# Editing a minibinder against an Apiospora beta/gamma crystallin

The target is a beta/gamma crystallin from Apiospora: MKWTNTLLSLAFTAKTILASPIVPNIMDRSRGIEVYKLTVSGLTTYNNSGNRELNGQVLRMKANKIGVYGGGDNYMTVQVYPASSQKSGCTTLHTYPIGIVDHAVAVSGQGPFRDFVDVTMPAGMSASNAATTDWNSFQMAEDHLKLDVGGQWVAFPDPDEGWNVKWFDGKSTVNQNFLPINIKYTKVNN

The starting design is a 66-residue minibinder: MRVEIRDADLPQSREELERLAAEVEEFWGENPIYAGARAYIYKEGDEVWFELERDRLRVRFPLPKR

Backbone model:
Amino acid sequence: MKWTNTLLSLAFTAKTILASPIVPNIMDRSRGIEVYKLTVSGLTTYNNSGNRELNGQVLRMKANKIGVYGGGDNYMTVQVYPASSQKSGCTTLHTYPIGIVDHAVAVSGQGPFRDFVDVTMPAGMSASNAATTDWNSFQMAEDHLKLDVGGQWVAFPDPDEGWNVKWFDGKSTVNQNFLPINIKYTKVNN
Amino acid sequence: MRVEIRDADLPQSREELERLAAEVEEFWGENPIYAGARAYIYKEGDEVWFELERDRLRVRFPLPKR
């Protein structure tokens, strides 16, 4: 038994063990790995407006997309641990425990907006998918997450009463109803 | 960043709009994609908009209704 983001005995029930490849919210802390959760930070006008509780909300996965989604336990929280990147001054951010198929967060797609997503790390990724997917450019600034390229995190309305997080490249004129946000990272304490 | 208010009949107070402008400057002021941007507050349809604009970028979002 390695780490405990949930009730200790329940986190390692037979259901968790029997569903072996999916343990995204549990990391092996006995190895000194620091795990972070991600939360939205935005302008105060986003509170109590039509924004559906955007500020302060934790990021979750809906399929492979990362955003703010209602329904509580229906969607797993995004937890990441940093590791080395091929880009100097940057980090990769991994979402799956060490020793199983590796996953990382990335921005994926073609501009002006790229989806914030969870991806299987490169062994299964085609050259064309790798060309539109960036998992190597993350920077953990003093109190927020960014990329080493110009741009801005944004929240787009999701049709199912939530928000999809995307990276806006800042190079195109856009007139769309999206909200600029920051993403904070916080060490997960146990 | 300089905020231009283009509608005297906005439901938000002047003080509230000035606080918003200051917050936006703190939030976005160091992001290079907004360098040199101008800011506007105006009414269009049933919404009050806050817009940032520069050469190749225009971003706007609605303010909360009263």

The site is made mostly of target loops. One stretch holds L43, T44, T45 and Y46, another holds F178, L179 and P180, and others supply G151, G170 and T173, with Q152, F168 and N182 contributed by strands. The binder meets this surface with its first helix, the loop after it, and its third strand with the flanking loops.

Every structure and binding outcome here is a computational prediction, with nothing measured. Each round edits the best design so far and is compared with it.

## Round 1: E23D

E23D lowers predicted affinity. In the binder's first helix, E23 rests against target L43 and T44 and hydrogen bonds to both the backbone and side chain of T44. Aspartate keeps the charge but is one carbon shorter, so it may fall short of these partners. The variant cannot be placed reliably on the target, and E23 stays.

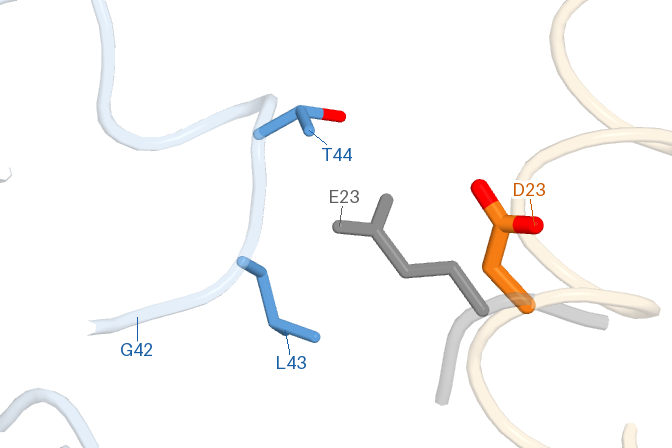
E23D laid onto the earlier design's pose, with the old side chain in gray, the new one in orange, and target G42, L43 and T44 in blue. Here and below, any dashes link polar atoms that lie close in one sampled model; the discussion ignores those that don't recur across predictions.

## Round 2: V59I

With V59I, predicted affinity is about the same. Valine in the binder's third strand touches target F178, and the slightly larger isoleucine reaches target F168 too. Binder W28 also picks up target L43. The added hydrophobic contact brings no clear benefit, so the starting design remains the best so far.

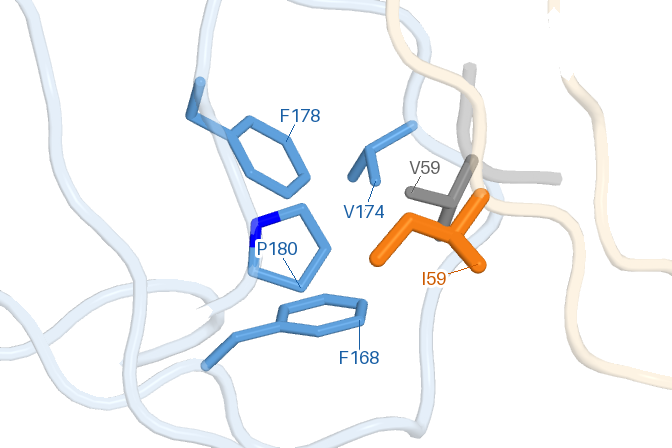
V59I beside target F168, V174, F178 and P180.

## Round 3: F27R

Predicted affinity is lower with F27R. From the first helix, the binder's F27 ring lies against target G42, L43, P180, I181 and N182. Arginine yields no dependable model of the complex, but a flexible, charged side chain is plausibly a poor match for this largely nonpolar patch. The edit is dropped.

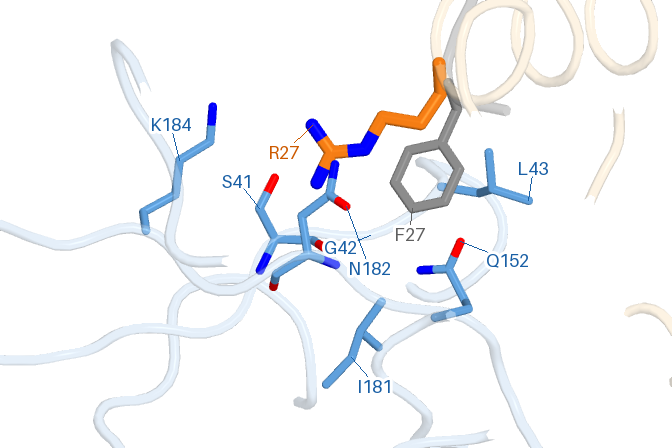
F27R overlaid on the earlier pose, near target G42, L43, I181 and N182.

## Round 4: R56E

R56E gives higher predicted affinity and is carried forward. This binder residue sits in the loop before the third strand, and both arginine and glutamate hydrogen bond to target T173 through their backbone. The contacts therefore don't explain the gain. One possibility is that a negative charge is more comfortable than a positive one near target K171.

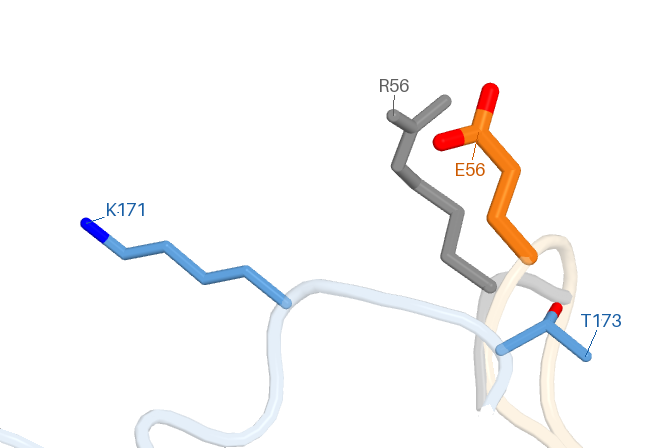
R56E with target K171 and T173.

## Round 5: W28F

W28F leaves predicted affinity essentially unchanged. Either ring at this first-helix position touches target P180. Elsewhere, binder L57 loses target F168, and binder F61 loses target L43. The smaller ring seems an adequate substitute, but the best design so far still carries only R56E.

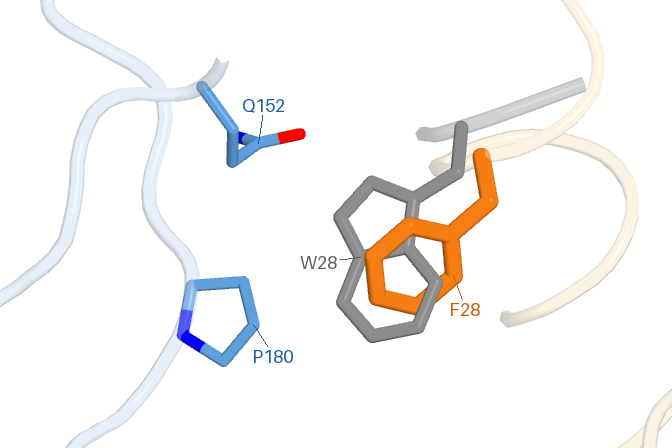
W28F next to target Q152 and P180.

## Round 6: I33R

I33R makes predicted affinity much lower. Binder I33, in the loop after the first helix, nestles against target G150, G151 and G170. Glycines have no side chain, so a compact hydrophobic group can lie close to their backbone. Arginine is probably too long and polar for that role, though its placement is uncertain. I33 is retained.

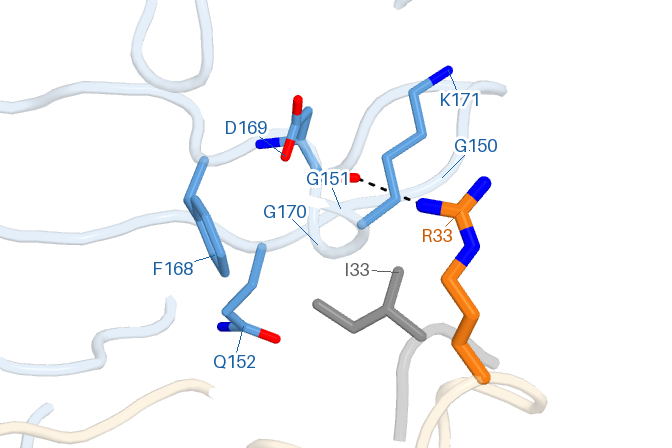
I33R among target G150, G151, F168 and G170.

## Round 7: W28F+V59I

The pair W28F+V59I raises predicted affinity, and both edits join R56E. Binder F28 keeps the contact with target P180, while position 59 goes from touching target F168 and F178 to touching F178 and P180. Binder Y34 gains a hydrogen bond to target Q152, although E56 loses a backbone hydrogen bond to target T173 and L57 leaves target G170.

Neither edit helps alone, though V59I is tried singly only without R56E. A smaller ring and a larger branched side chain may fit together better around target P180, but neither can take the credit separately.

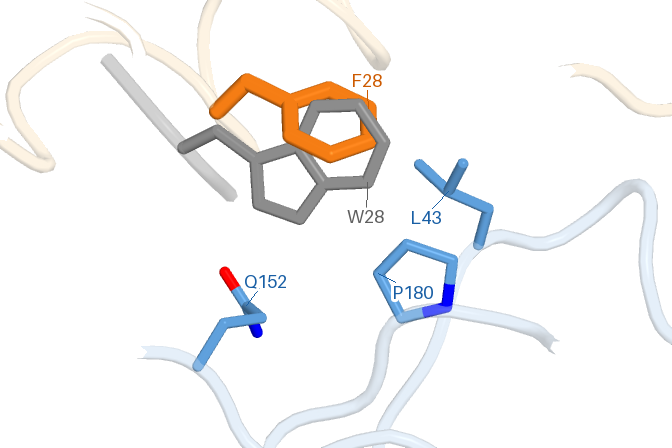
The W28F edit of the pair, with target L43, Q152 and P180.

## Round 8: F27H

With F27H, predicted affinity falls. The binder's histidine touches target G42 and hydrogen bonds to its backbone, while its own backbone bonds to target N182. It gives up phenylalanine's contacts with target L43, P180 and I181. Other contacts shift both ways: binder F28 gains target Q152 and I181, for example, while binder I33 loses target F168. The new polar bonds apparently fail to replace the nonpolar contact, and F27 stays.

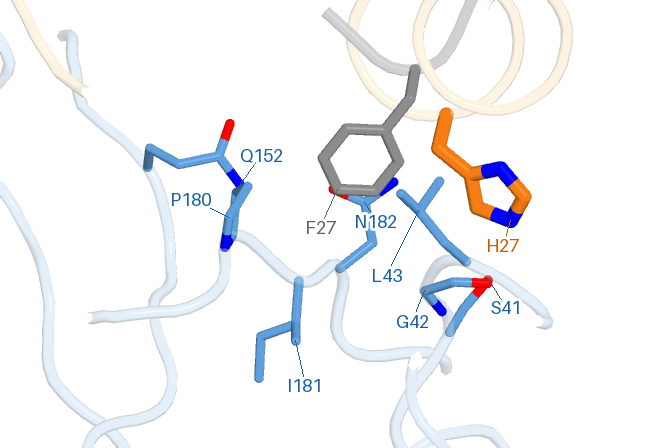
F27H surrounded by target G42, L43, P180, I181 and N182.

## Round 9: F61Y

Predicted affinity is higher with F61Y. On the binder's third strand, tyrosine preserves phenylalanine's contacts with target L43, Y46 and L179, and also touches and hydrogen bonds to target T45. Binder F28 gains target L43 as well. The likely advantage is that the hydroxyl adds a polar interaction without sacrificing the ring's fit. Y61 becomes part of the best design so far.

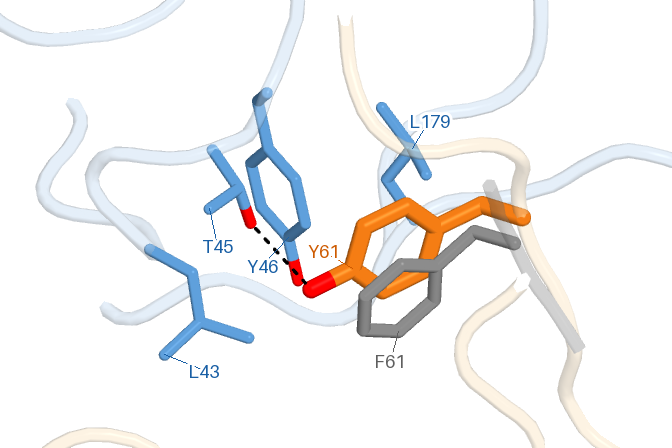
F61Y with target L43, T45, Y46 and L179.

## Round 10: R54L

R54L sharply lowers predicted affinity. From the binder's second strand, R54 hydrogen bonds to the backbone of target G170. Leucine's shorter, nonpolar side chain cannot do this, which may release a tether to that loop. No reliable bound arrangement emerges to confirm it, and R54 is kept.

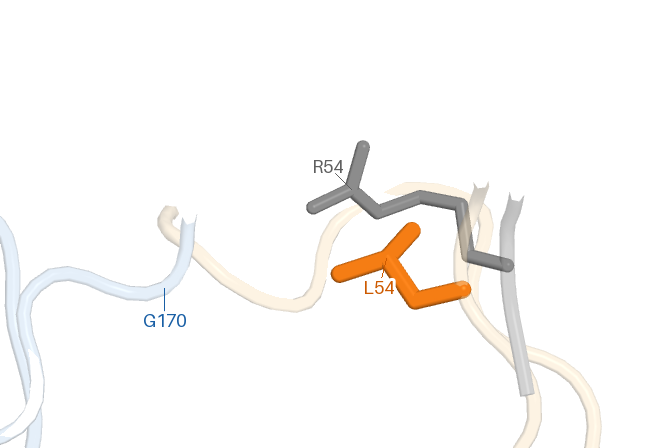
R54L superimposed on the earlier pose, beside target G170.

## Round 11: F27R

F27R, now made alongside the edits kept so far, gives much lower predicted affinity. Binder F27 covers the same target residues as in round 3, including L43, P180 and I181, and arginine again leaves the complex uncertain. The changes elsewhere do not appear to make the ring dispensable, so it stays.

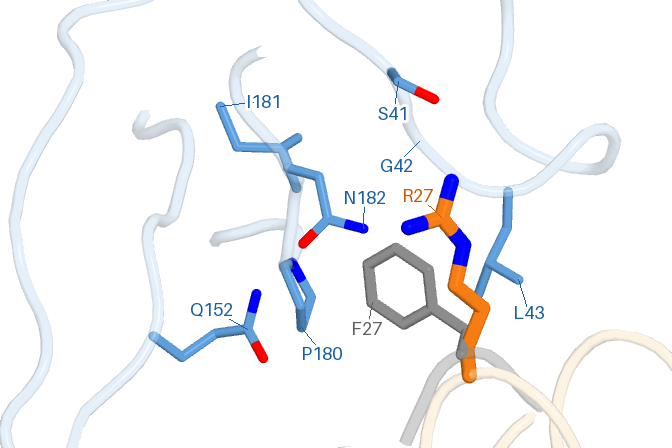
F27R laid onto the earlier pose, among target L43, Q152, P180 and I181.

## Round 12: V24Y

Predicted affinity drops steeply with V24Y. Both side chains touch target L43 from the binder's first helix, so the differences lie elsewhere. Binder Y61 gains target F178 and P180, but binder R54 and R58 lose their hydrogen bonds to target G170 and T173, respectively, and Y34 no longer rests against target Q152. The bulky ring may nudge the binder out of register. Valine remains.

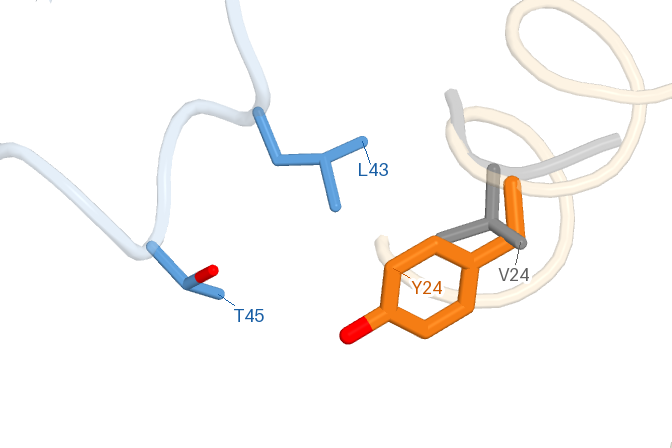
V24Y near target L43 and T45.

## Round 13: R58H+Y61L

Together, R58H+Y61L lower predicted affinity. Both sit in the binder's third strand. H58 touches target T173 but lacks the backbone hydrogen bond of R58. L61 keeps target Y46 and gains P180, while losing L43, L179 and T45, hydrogen bond included. Among other shifts, binder P62 and P64 gain target Y46, and binder I33 loses target F168 and G170. Either edit could be responsible, and neither is kept.

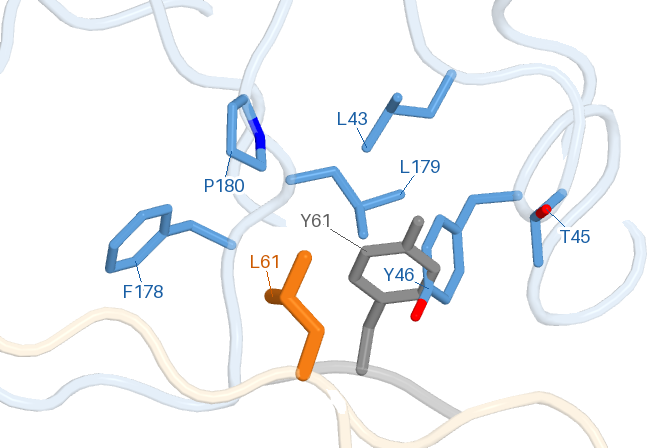
The Y61L edit of the pair, with target L43, T45, Y46, L179 and P180.

## Round 14: F27D

F27D results in far lower predicted affinity. It replaces the binder ring that covers target L43, P180 and I181 with a short, negatively charged group, and the variant has no trustworthy pose. Since arginine and histidine also do worse here, the common cause is probably the loss of a large hydrophobic surface. F27 is retained.

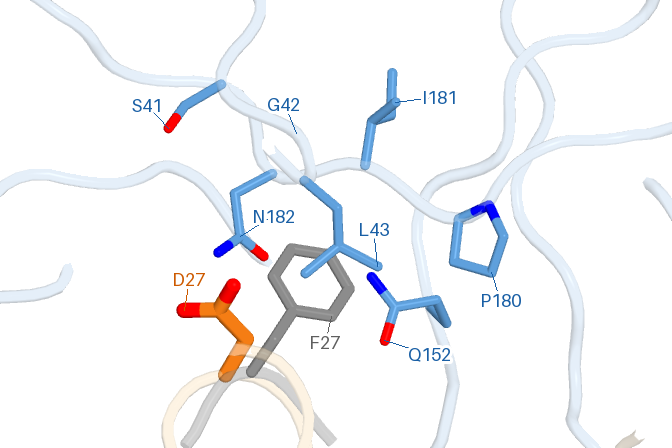
F27D overlaid on the earlier pose, with target G42, L43, P180, I181 and N182.

## Round 15: L20N

L20N raises predicted affinity and is kept. Leucine and asparagine both touch target T45 from the binder's first helix. Binder F27 trades target N182 for Q152, and binder V24 and Y61 lose contact with target L43. These changes offer no clear explanation. A polar amide may suit the neighborhood of a threonine, although it makes no modelled hydrogen bond to the target.

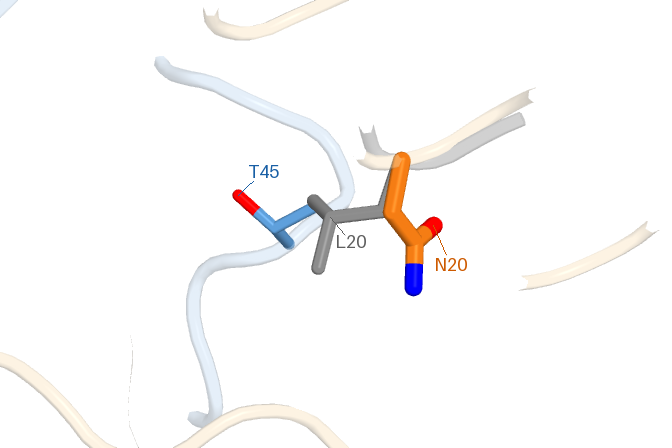
L20N beside target T45.

## Round 16: P64S

After P64S, predicted affinity holds about level. In the loop near the binder's C-terminus, serine keeps proline's contact with target T45 and adds a backbone-to-backbone hydrogen bond with it. Greater flexibility may offset that bond. The edit is not carried forward.

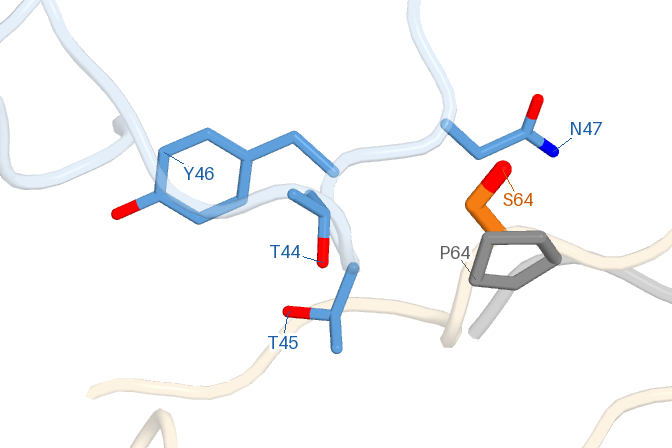
P64S alongside target T44, T45, Y46 and N47.

## The best design: L20N+W28F+R56E+V59I+F61Y

The design from round 15 ranks best overall, with much higher predicted affinity than the start and a confidently modelled interface.

Its sequence is: MRVEIRDADLPQSREELERNAAEVEEFFGENPIYAGARAYIYKEGDEVWFELERDELRIRYPLPKR

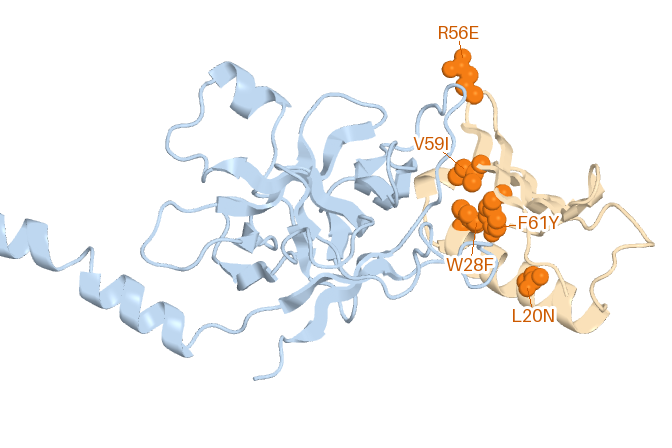
The whole final complex, with the target in pale blue, the binder in pale orange, and side chains that differ from the start as orange spheres.

## What this target wants from a binder

The predictions favor a hydrophobic center over target L43, F178, P180 and I181. At binder position 27, phenylalanine outranks every alternative tried, and F28 and I59 are favored as a pair around target P180. Binder I33 supplies a compact nonpolar side chain for the target's glycines, while position 24 does better with a small valine than with tyrosine.

Around that center, the predictions favor side chains that can reach hydrogen bond partners: binder E23 to target T44, R54 to the backbone of target G170, and Y61 to target T45. In the final model, binder N31 and Y34 also bond to target Q152, and the backbone at binder positions 56 and 58 holds target T173. Glutamate at 56 and asparagine at 20 are preferred, for less certain reasons.

The predictions argue against charged or polar residues at binder position 27, arginine at 33, a bulky ring at 24, a shorter acid at 23, leucine at 54, and the pair R58H+Y61L. An added hydrogen bond is no guarantee of higher predicted affinity, and it looks most useful when the existing hydrophobic fit is preserved.